Q: A tryptophan sits amid the helical surface where this 63-residue minibinder is modelled. What is the target?

Target sequence: MSLQIFILGVLYSGNHHPYDIKKMFKKDNLEDIHTITDGTLYYNFDVLLKKECIEKISVTRDVNRPEKTTYGITDKGRETLQQGIYNSFKQLKDIPSLYSPTIFLKYVDKNKVAFLIEEGIEKFQGQLERNLLEWEVIQHEAPQSAHLIQEHVLNQKRLELDWLKKLLAYVQTL

Starting binder: SNEYVRENLKGLTQDEKIERLLDLTIEQKEEIGDDSPVAGLVDAMLLIVAFLVAEKRAERAQQ

In silico complex, binder last:
């Protein structure tokens, strides 16, 4: 879903060949955030084409080069993008899966996104609080290796929660 | 609420609490699934509690 959100988001503002999107990842150093292979990229274009979220705009032929197909987003594609962004913030699967939805926030209702982030923060804080209660029960019997694991996971989740709070503040300025 | 956890552990010995926490953590894992943003927290707790339960059961089996 995250790669499809990126494809639709880029196509929202203009028509592109799939290779243009790969170049955007490399030029902007996004490859480390979203791993893209040629196979995965073209597969997702084919899926979006079959779902009628994108359409072929032009096919350029050159005697010395393969056919070049440029795609554009459809009205169904715009709706799919918007619902995909909302669903990403509703699910809060993992922070990297929110990167593409975050970049394309200008295409969605910011108040709806703010509400979804607020709900997620509340649920996340509740689960963190439960974890800390459970840790209190066992911490004195846990070996040092378990303390290292708990510290790492707890710090990772606190960092993610802080990021969501900063994102919420950003969304509220829009 | 954390009251659910507190109520489930009330009146138990420390060994009983650890055993009950294994059950509660398995229940939580089933409720949140693998795609939850808190799956890492739950998985770490499950690993640690399962380890402690296994050690205590092995100690009892040696007595």
């Amino acid at each position: 879903m995250s790669l499809q959100i990126f494809i639709l988001g880029v196509l929202y503002s203009g028509n592109h060949h799939p290779y243009d999107i790969k170049k955007m990842f490399k030029k902007d150093n996004l490859e480390d955030i979203h791993t893209i292979t040629d196979g995965t990229l073209y597969y997702n274009f084919d899926v979006l084409l079959k779902k009628e979220c994108i359409e072929k705009i032009s096919v350029t032929r050159d005697v010395n080069r393969p056919e070049k197909t440029t795609y554009g987003i459809t009205d169904k594609g715009r709706e799919t993008l918007q619902q995909g962004i909302y669903n990403s913030f509703k699910q809060l699967k993992d922070i990297p899966s929110l990167y593409s939805p975050t970049i394309f926030l200008k295409y969605v209702d910011k108040n709806k996104v703010a509400f979804l982030i607020e709900e997620g923060i509340e649920k996340f804080q509740g689960q963190l609080e439960r974890n800390l209660l459970e840790w209190e029960v066992i911490q004195h019997e846990a070996p040092q290796s378990a303390h290292l694991i708990q510290e790492h996971v707890l710090n990772q989740k606190r960092l993610e929660l802080d990021w969501l709070k900063k994102l919420l503040a950003y969304v509220q300025t829009l | 609420s954390n009251e659910y956890v507190r109520e489930n552990l009330k009146g138990l010995t420390q060994d009983e609490k650890i055993e009950r926490l294994l059950d509660l953590t398995i229940e939580q894992k089933e409720e949140i699934g693998d795609d939850s943003p808190v799956a890492g927290l739950v998985d770490a707790m499950l690993l640690i509690v399962a380890f402690l339960v296994a050690e205590k059961r092995a100690e009892r089996a040696q007595q």

A: It is a PadR N-terminal domain-containing transcription regulator from Bacillales, and that residue is Trp135. However plausible, all structures and outcomes here are computed, not measured. Replacements are in the binder, and residues numbered above 63 are the target's. Each round is compared with the parent sequence, the best design so far.

Q: Should proline 37 to leucine, with leucine 41 to tryptophan, bind worse?

A: Yes, worse in the prediction. In the binder's loop, Leu37 adds backbone hydrogen bonds to Leu92 and Lys93. On helix 3, Trp41 trades Asn131 for Phe124 and Gln127. The ring may be too bulky, but the replacements cannot be judged separately.

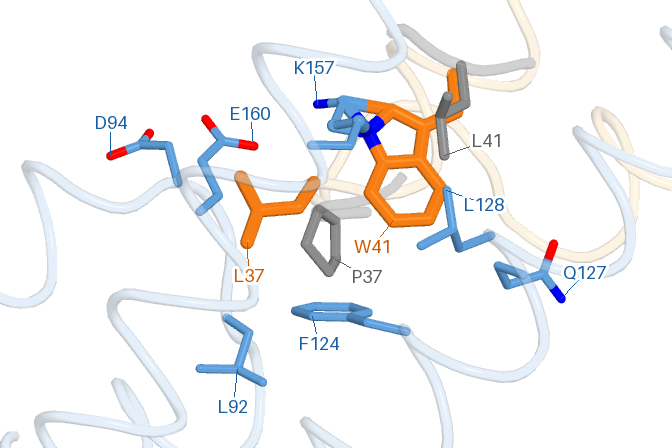
Proline 37 to leucine and leucine 41 to tryptophan near Leu92 and Phe124, with old side chains gray, new ones orange and target residues blue. Dashes in these pictures mark polar contacts in a single prediction; the description keeps to bonds found in a majority of the models.

Q: Does leucine 52 to tryptophan help or harm?

A: It harms predicted binding. Leu52, on helix 3, rests against Ile138. The tryptophan cannot be placed reliably, so the cause is uncertain.

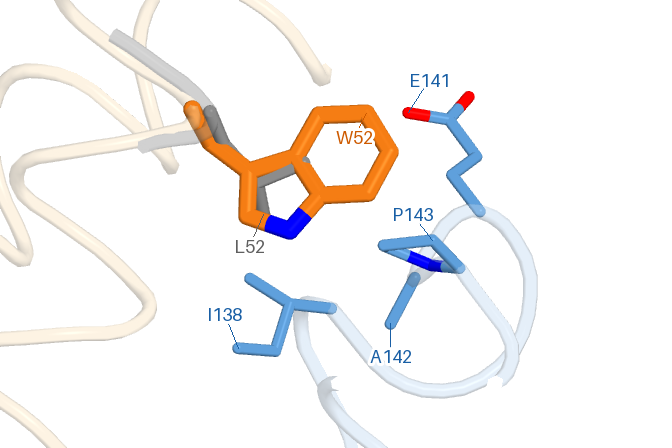
Leucine 52 to tryptophan, near Ile138 and Glu141.

Q: Is isoleucine 18 to tyrosine a gain?

A: No, a predicted loss. Ile18, on helix 2, grazes Ile138 and Glu141. Tyrosine packs against both and Val137, and hydrogen-bonds to Glu141. Binder Asn2 loses Leu133, but the contacts offer no clear explanation.

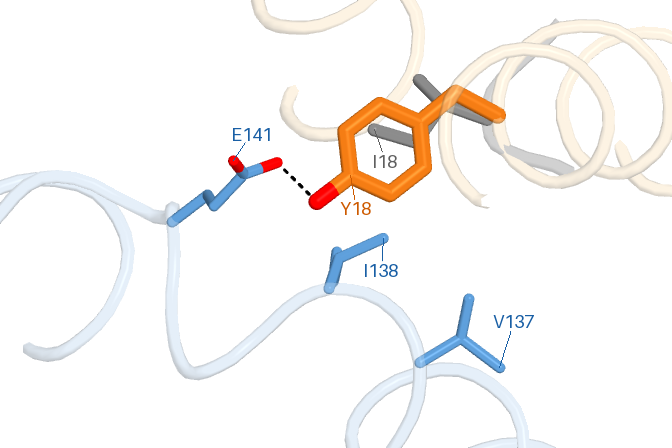
Isoleucine 18 to tyrosine, near Val137, Ile138 and Glu141.

Q: Is binding preserved with asparagine 2 to aspartate plus isoleucine 18 to tyrosine?

A: No, modelled binding is reduced. Asn2, on helix 1, touches Glu129 and Leu133 and hydrogen-bonds to Arg130's backbone. Aspartate instead puts negative charge near Glu129. Tyr18 is already unfavorable alone, so aspartate's share is unclear.

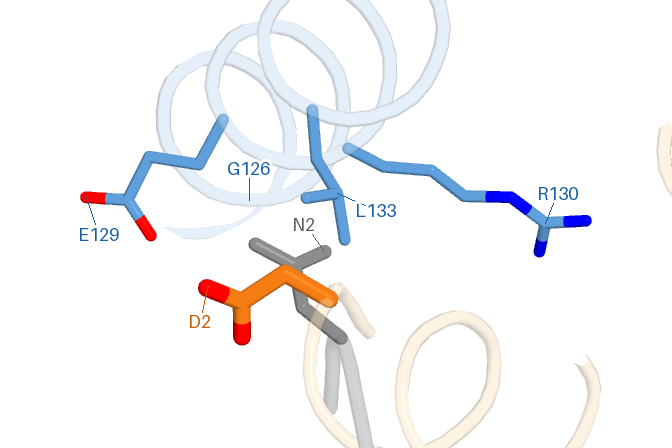
Asparagine 2 to aspartate, near Glu129 and Arg130.

Q: Should threonine 25 to valine weaken binding?

A: No, it is predicted to bind better, and becomes the parent sequence. On helix 2, threonine has no lasting target contact and valine only brushes Glu134. Binder Gln28 gains a hydrogen bond to Arg130, so the benefit may be indirect.

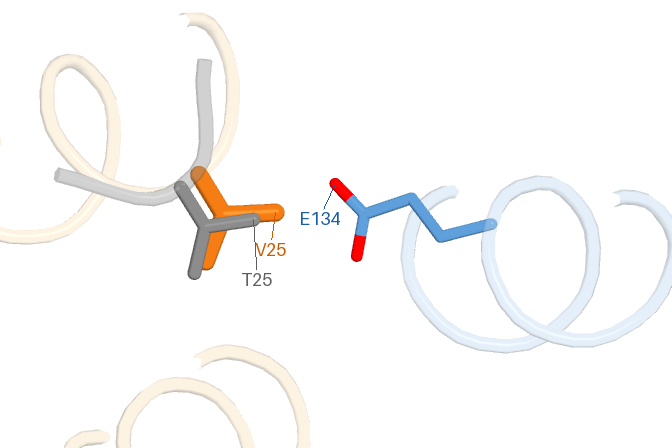
Threonine 25 to valine, near Glu134.

Q: Does leucine 24 to histidine, with leucine 47 to tyrosine, help or harm?

A: It greatly harms computed binding. Position 24, on helix 2, loses its backbone hydrogen bond to Arg130, and position 47, on helix 3, loses its light touch on Ile149. Either could be responsible.

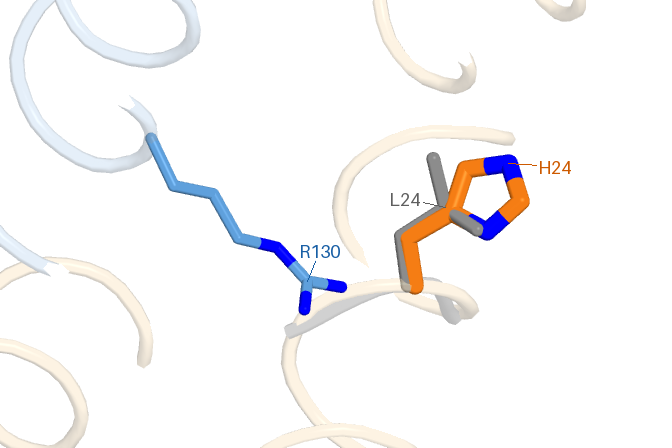
Leucine 24 to histidine, near Arg130.

Q: Does methionine 45 to lysine gain binding?

A: No, the predicted loss is large. Met45, on helix 3, lies against Glu134 and Trp135. Lysine forms a salt bridge with Glu134, but leaves Trp135 and approaches positively charged Arg130.

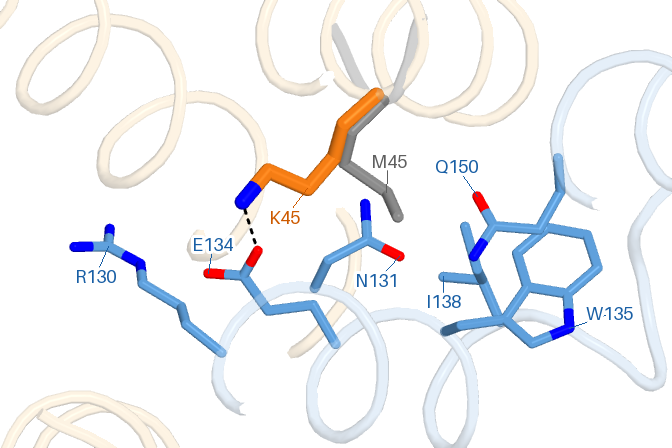
Methionine 45 to lysine, near Arg130, Glu134 and Trp135.

Q: Does binding hold up with asparagine 2 to histidine and leucine 52 to glutamate?

A: No, it is expected to fall sharply. His2 keeps only Leu133 among asparagine's partners. Glu52 still meets Ile138 but sits beside Glu141, so repulsion may contribute.

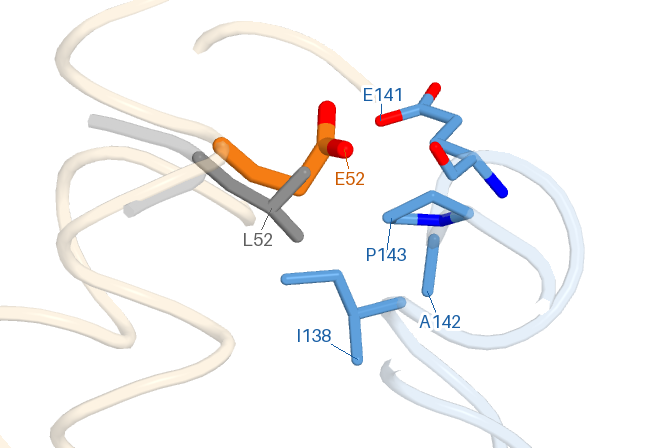
Leucine 52 to glutamate, near Ile138 and Glu141.

Q: Should isoleucine 32 to valine, with phenylalanine 51 to asparagine, bind worse?

A: No, predicted binding improves, and both are carried forward. Position 32, on helix 2, skims Gln127 either way. On helix 3, position 51 gives up Pro143, while Leu52 gains Glu141. These shifts do not clearly explain the gain or single out either replacement.

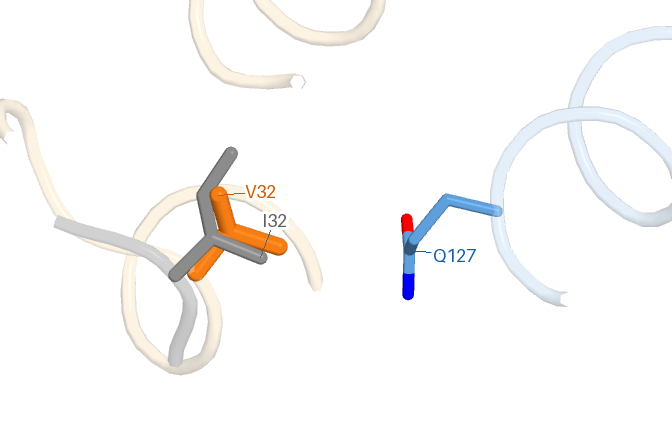
Isoleucine 32 to valine, near Gln127.

Q: On this parent sequence, does methionine 45 to lysine help or harm?

A: It again harms modelled binding greatly. The Glu134 salt bridge forms and Trp135 is lost, this time without a close approach to Arg130. That suggests lost nonpolar packing is the common problem.

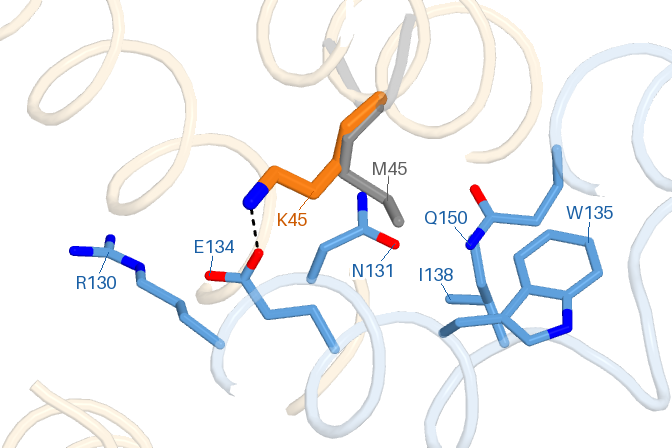
Methionine 45 to lysine, beside Glu134 and Trp135.

Q: Does glutamine 28 to leucine count as a gain?

A: No, a large computed loss. Gln28, on helix 2, hydrogen-bonds to Gln127 and Arg130. Leucine still lies against Arg130 but can make neither bond, which probably explains the drop.

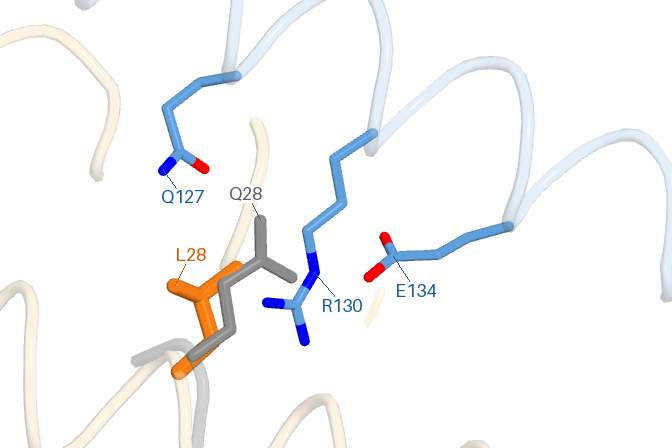
Glutamine 28 to leucine, near Gln127 and Arg130.

Q: Is binding preserved with leucine 47 to phenylalanine?

A: Yes, predicted binding is essentially unchanged. The ring meets Ile149 more fully than leucine does, without evident benefit, so the parent sequence stays.

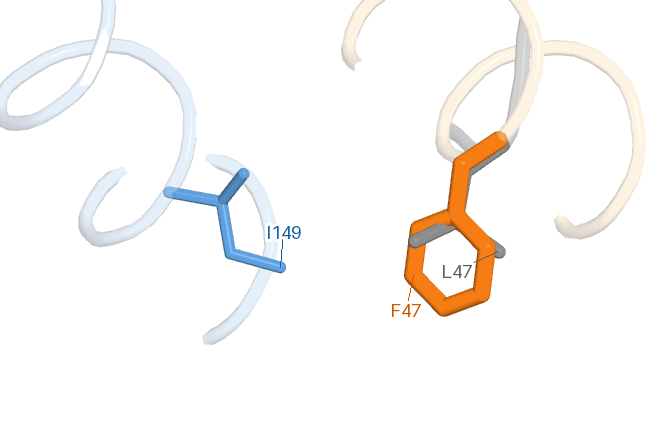
Leucine 47 to phenylalanine, near Ile149.

Q: Should leucine 41 to glycine bind worse?

A: Yes, far worse in the prediction. Leu41 nestles among Leu128, Asn131, Val153 and Lys157, whereas glycine scarcely reaches Asn131 and Val153. It probably leaves a cavity and may loosen the helix.

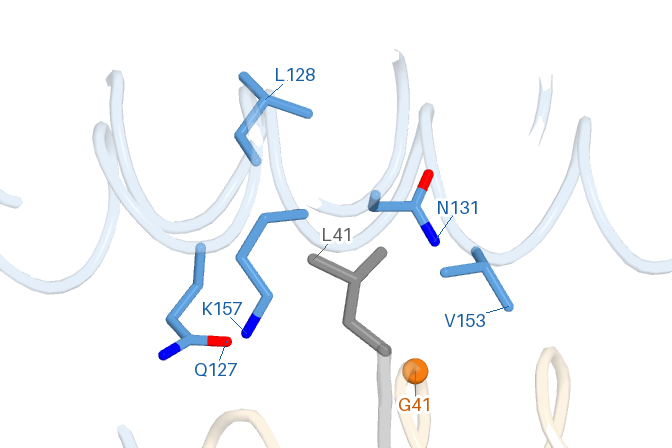
Leucine 41 to glycine, near Leu128, Asn131 and Val153.

Q: Does isoleucine 48 to glycine help or harm?

A: It harms expected binding. Ile48, on helix 3, covers Trp135, Ala146 and Ile149. Glycine only grazes Ile138, presumably leaving that hydrophobic patch poorly covered.

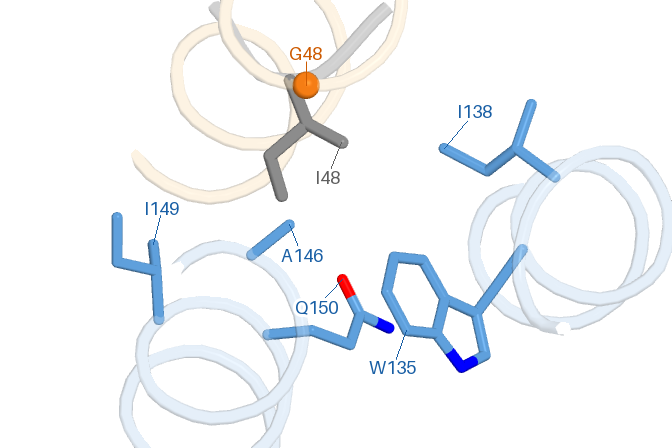
Isoleucine 48 to glycine, near Trp135, Ala146 and Ile149.

Q: Is proline 37 to isoleucine a gain?

A: Yes, a predicted gain, and it joins the parent sequence. Isoleucine keeps proline's contacts with Leu92, Phe124 and Lys157, adds Asp94, Ile95 and Glu160, and makes backbone hydrogen bonds with Leu92 and Lys93. Unlike proline, it has a backbone NH to donate, which may help. Leucine makes those bonds too, hinting that Trp41 is the liability in the first round.

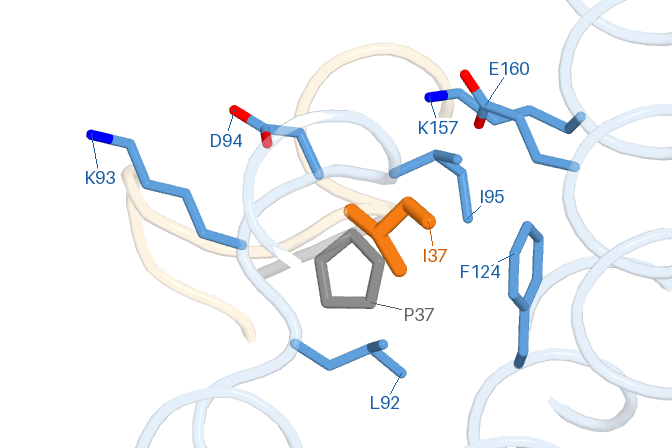
Proline 37 to isoleucine, near Leu92, Lys93 and Phe124.

Q: Is binding preserved with glutamine 28 to aspartate and glutamate 30 to lysine?

A: Yes, computed binding is about the same, and neither is kept. Asp28 retains the Gln127 hydrogen bond and forms a salt bridge with Arg130, perhaps offset by repulsion from Glu134. Position 30, also on helix 2, has no stable target contact either way.

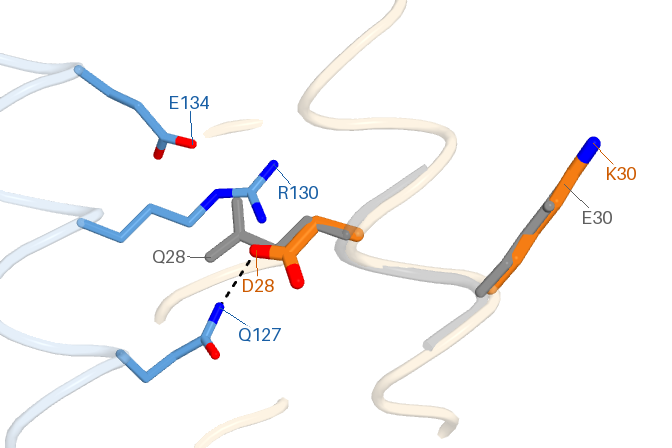
Glutamine 28 to aspartate and glutamate 30 to lysine, with Gln127, Arg130 and Glu134.

Q: Should leucine 41 to glutamate weaken binding?

A: Yes, it is predicted to. Of leucine's partners only Lys157 remains, and binder Val38 loses Phe124. A carboxylate seems ill suited to this partly hydrophobic pocket.

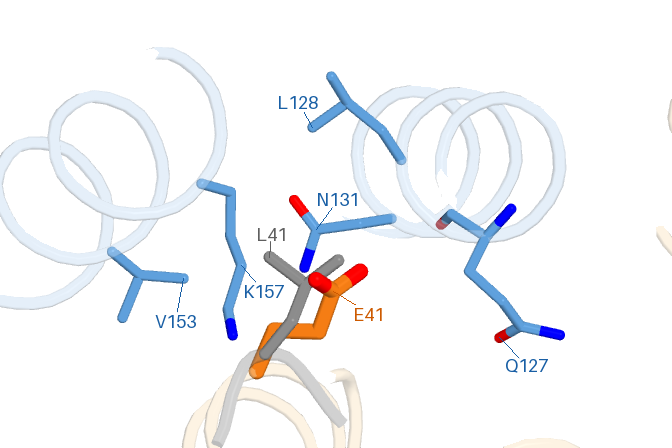
Leucine 41 to glutamate, near Leu128, Val153 and Lys157.

Q: Does isoleucine 37 to glutamine help or harm?

A: It harms modelled binding. Glutamine adds hydrogen bonds to Glu160 and Asp94's backbone, but loses the Lys93 backbone bond and the Ile95 contact. Nonpolar packing appears more valuable here.

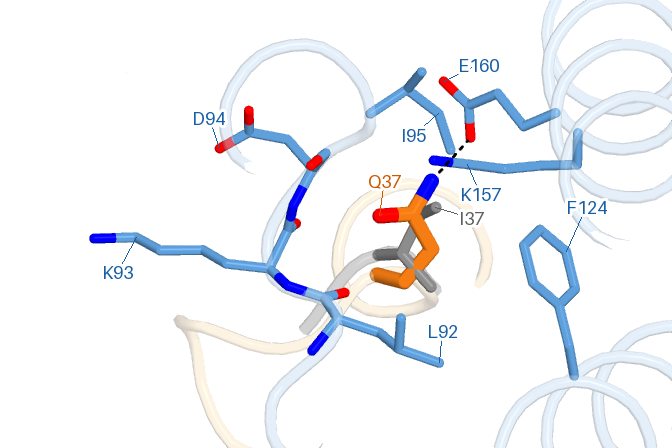
Isoleucine 37 to glutamine, near Asp94, Ile95 and Glu160.

Q: Which design is best overall?

A: The one combining threonine 25 to valine, isoleucine 32 to valine, proline 37 to isoleucine and phenylalanine 51 to asparagine. Its predicted binding is far better than the starting binder's, and its interface is confidently modelled.

Final binder: SNEYVRENLKGLTQDEKIERLLDLVIEQKEEVGDDSIVAGLVDAMLLIVANLVAEKRAERAQQ

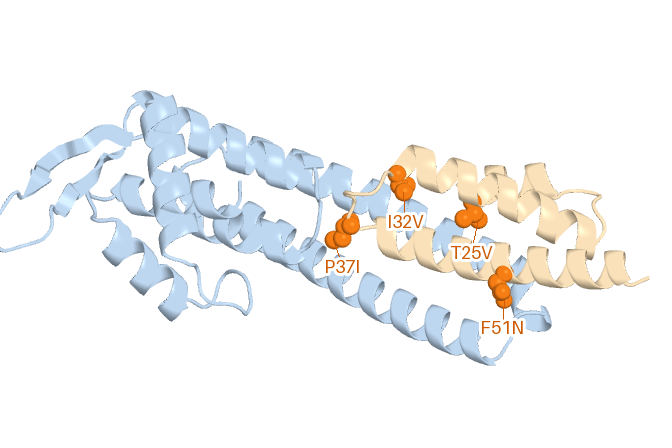
The final complex, with the target pale blue, the binder pale orange and changed side chains as orange spheres.

Q: What does this target want from a binder?

A: The predictions favor nonpolar side chains along the binder's loop and helix 3: Ile37 against Leu92, Ile95 and Phe124, with its backbone bonded to the target's loop; Leu41 against Leu128 and Val153; and Met45 and Ile48 on Trp135. On helix 2, they favor valine at 25 and a polar partner for Gln127 and Arg130 at 28.

They disfavor glycine at 41 or 48, glutamate at 41, lysine at 45, glutamine at 37 and leucine at 28, as well as the added bulk of tyrosine at 18 or tryptophan at 52. At the nonpolar positions, a new salt bridge or side-chain hydrogen bond appears not to repay lost packing.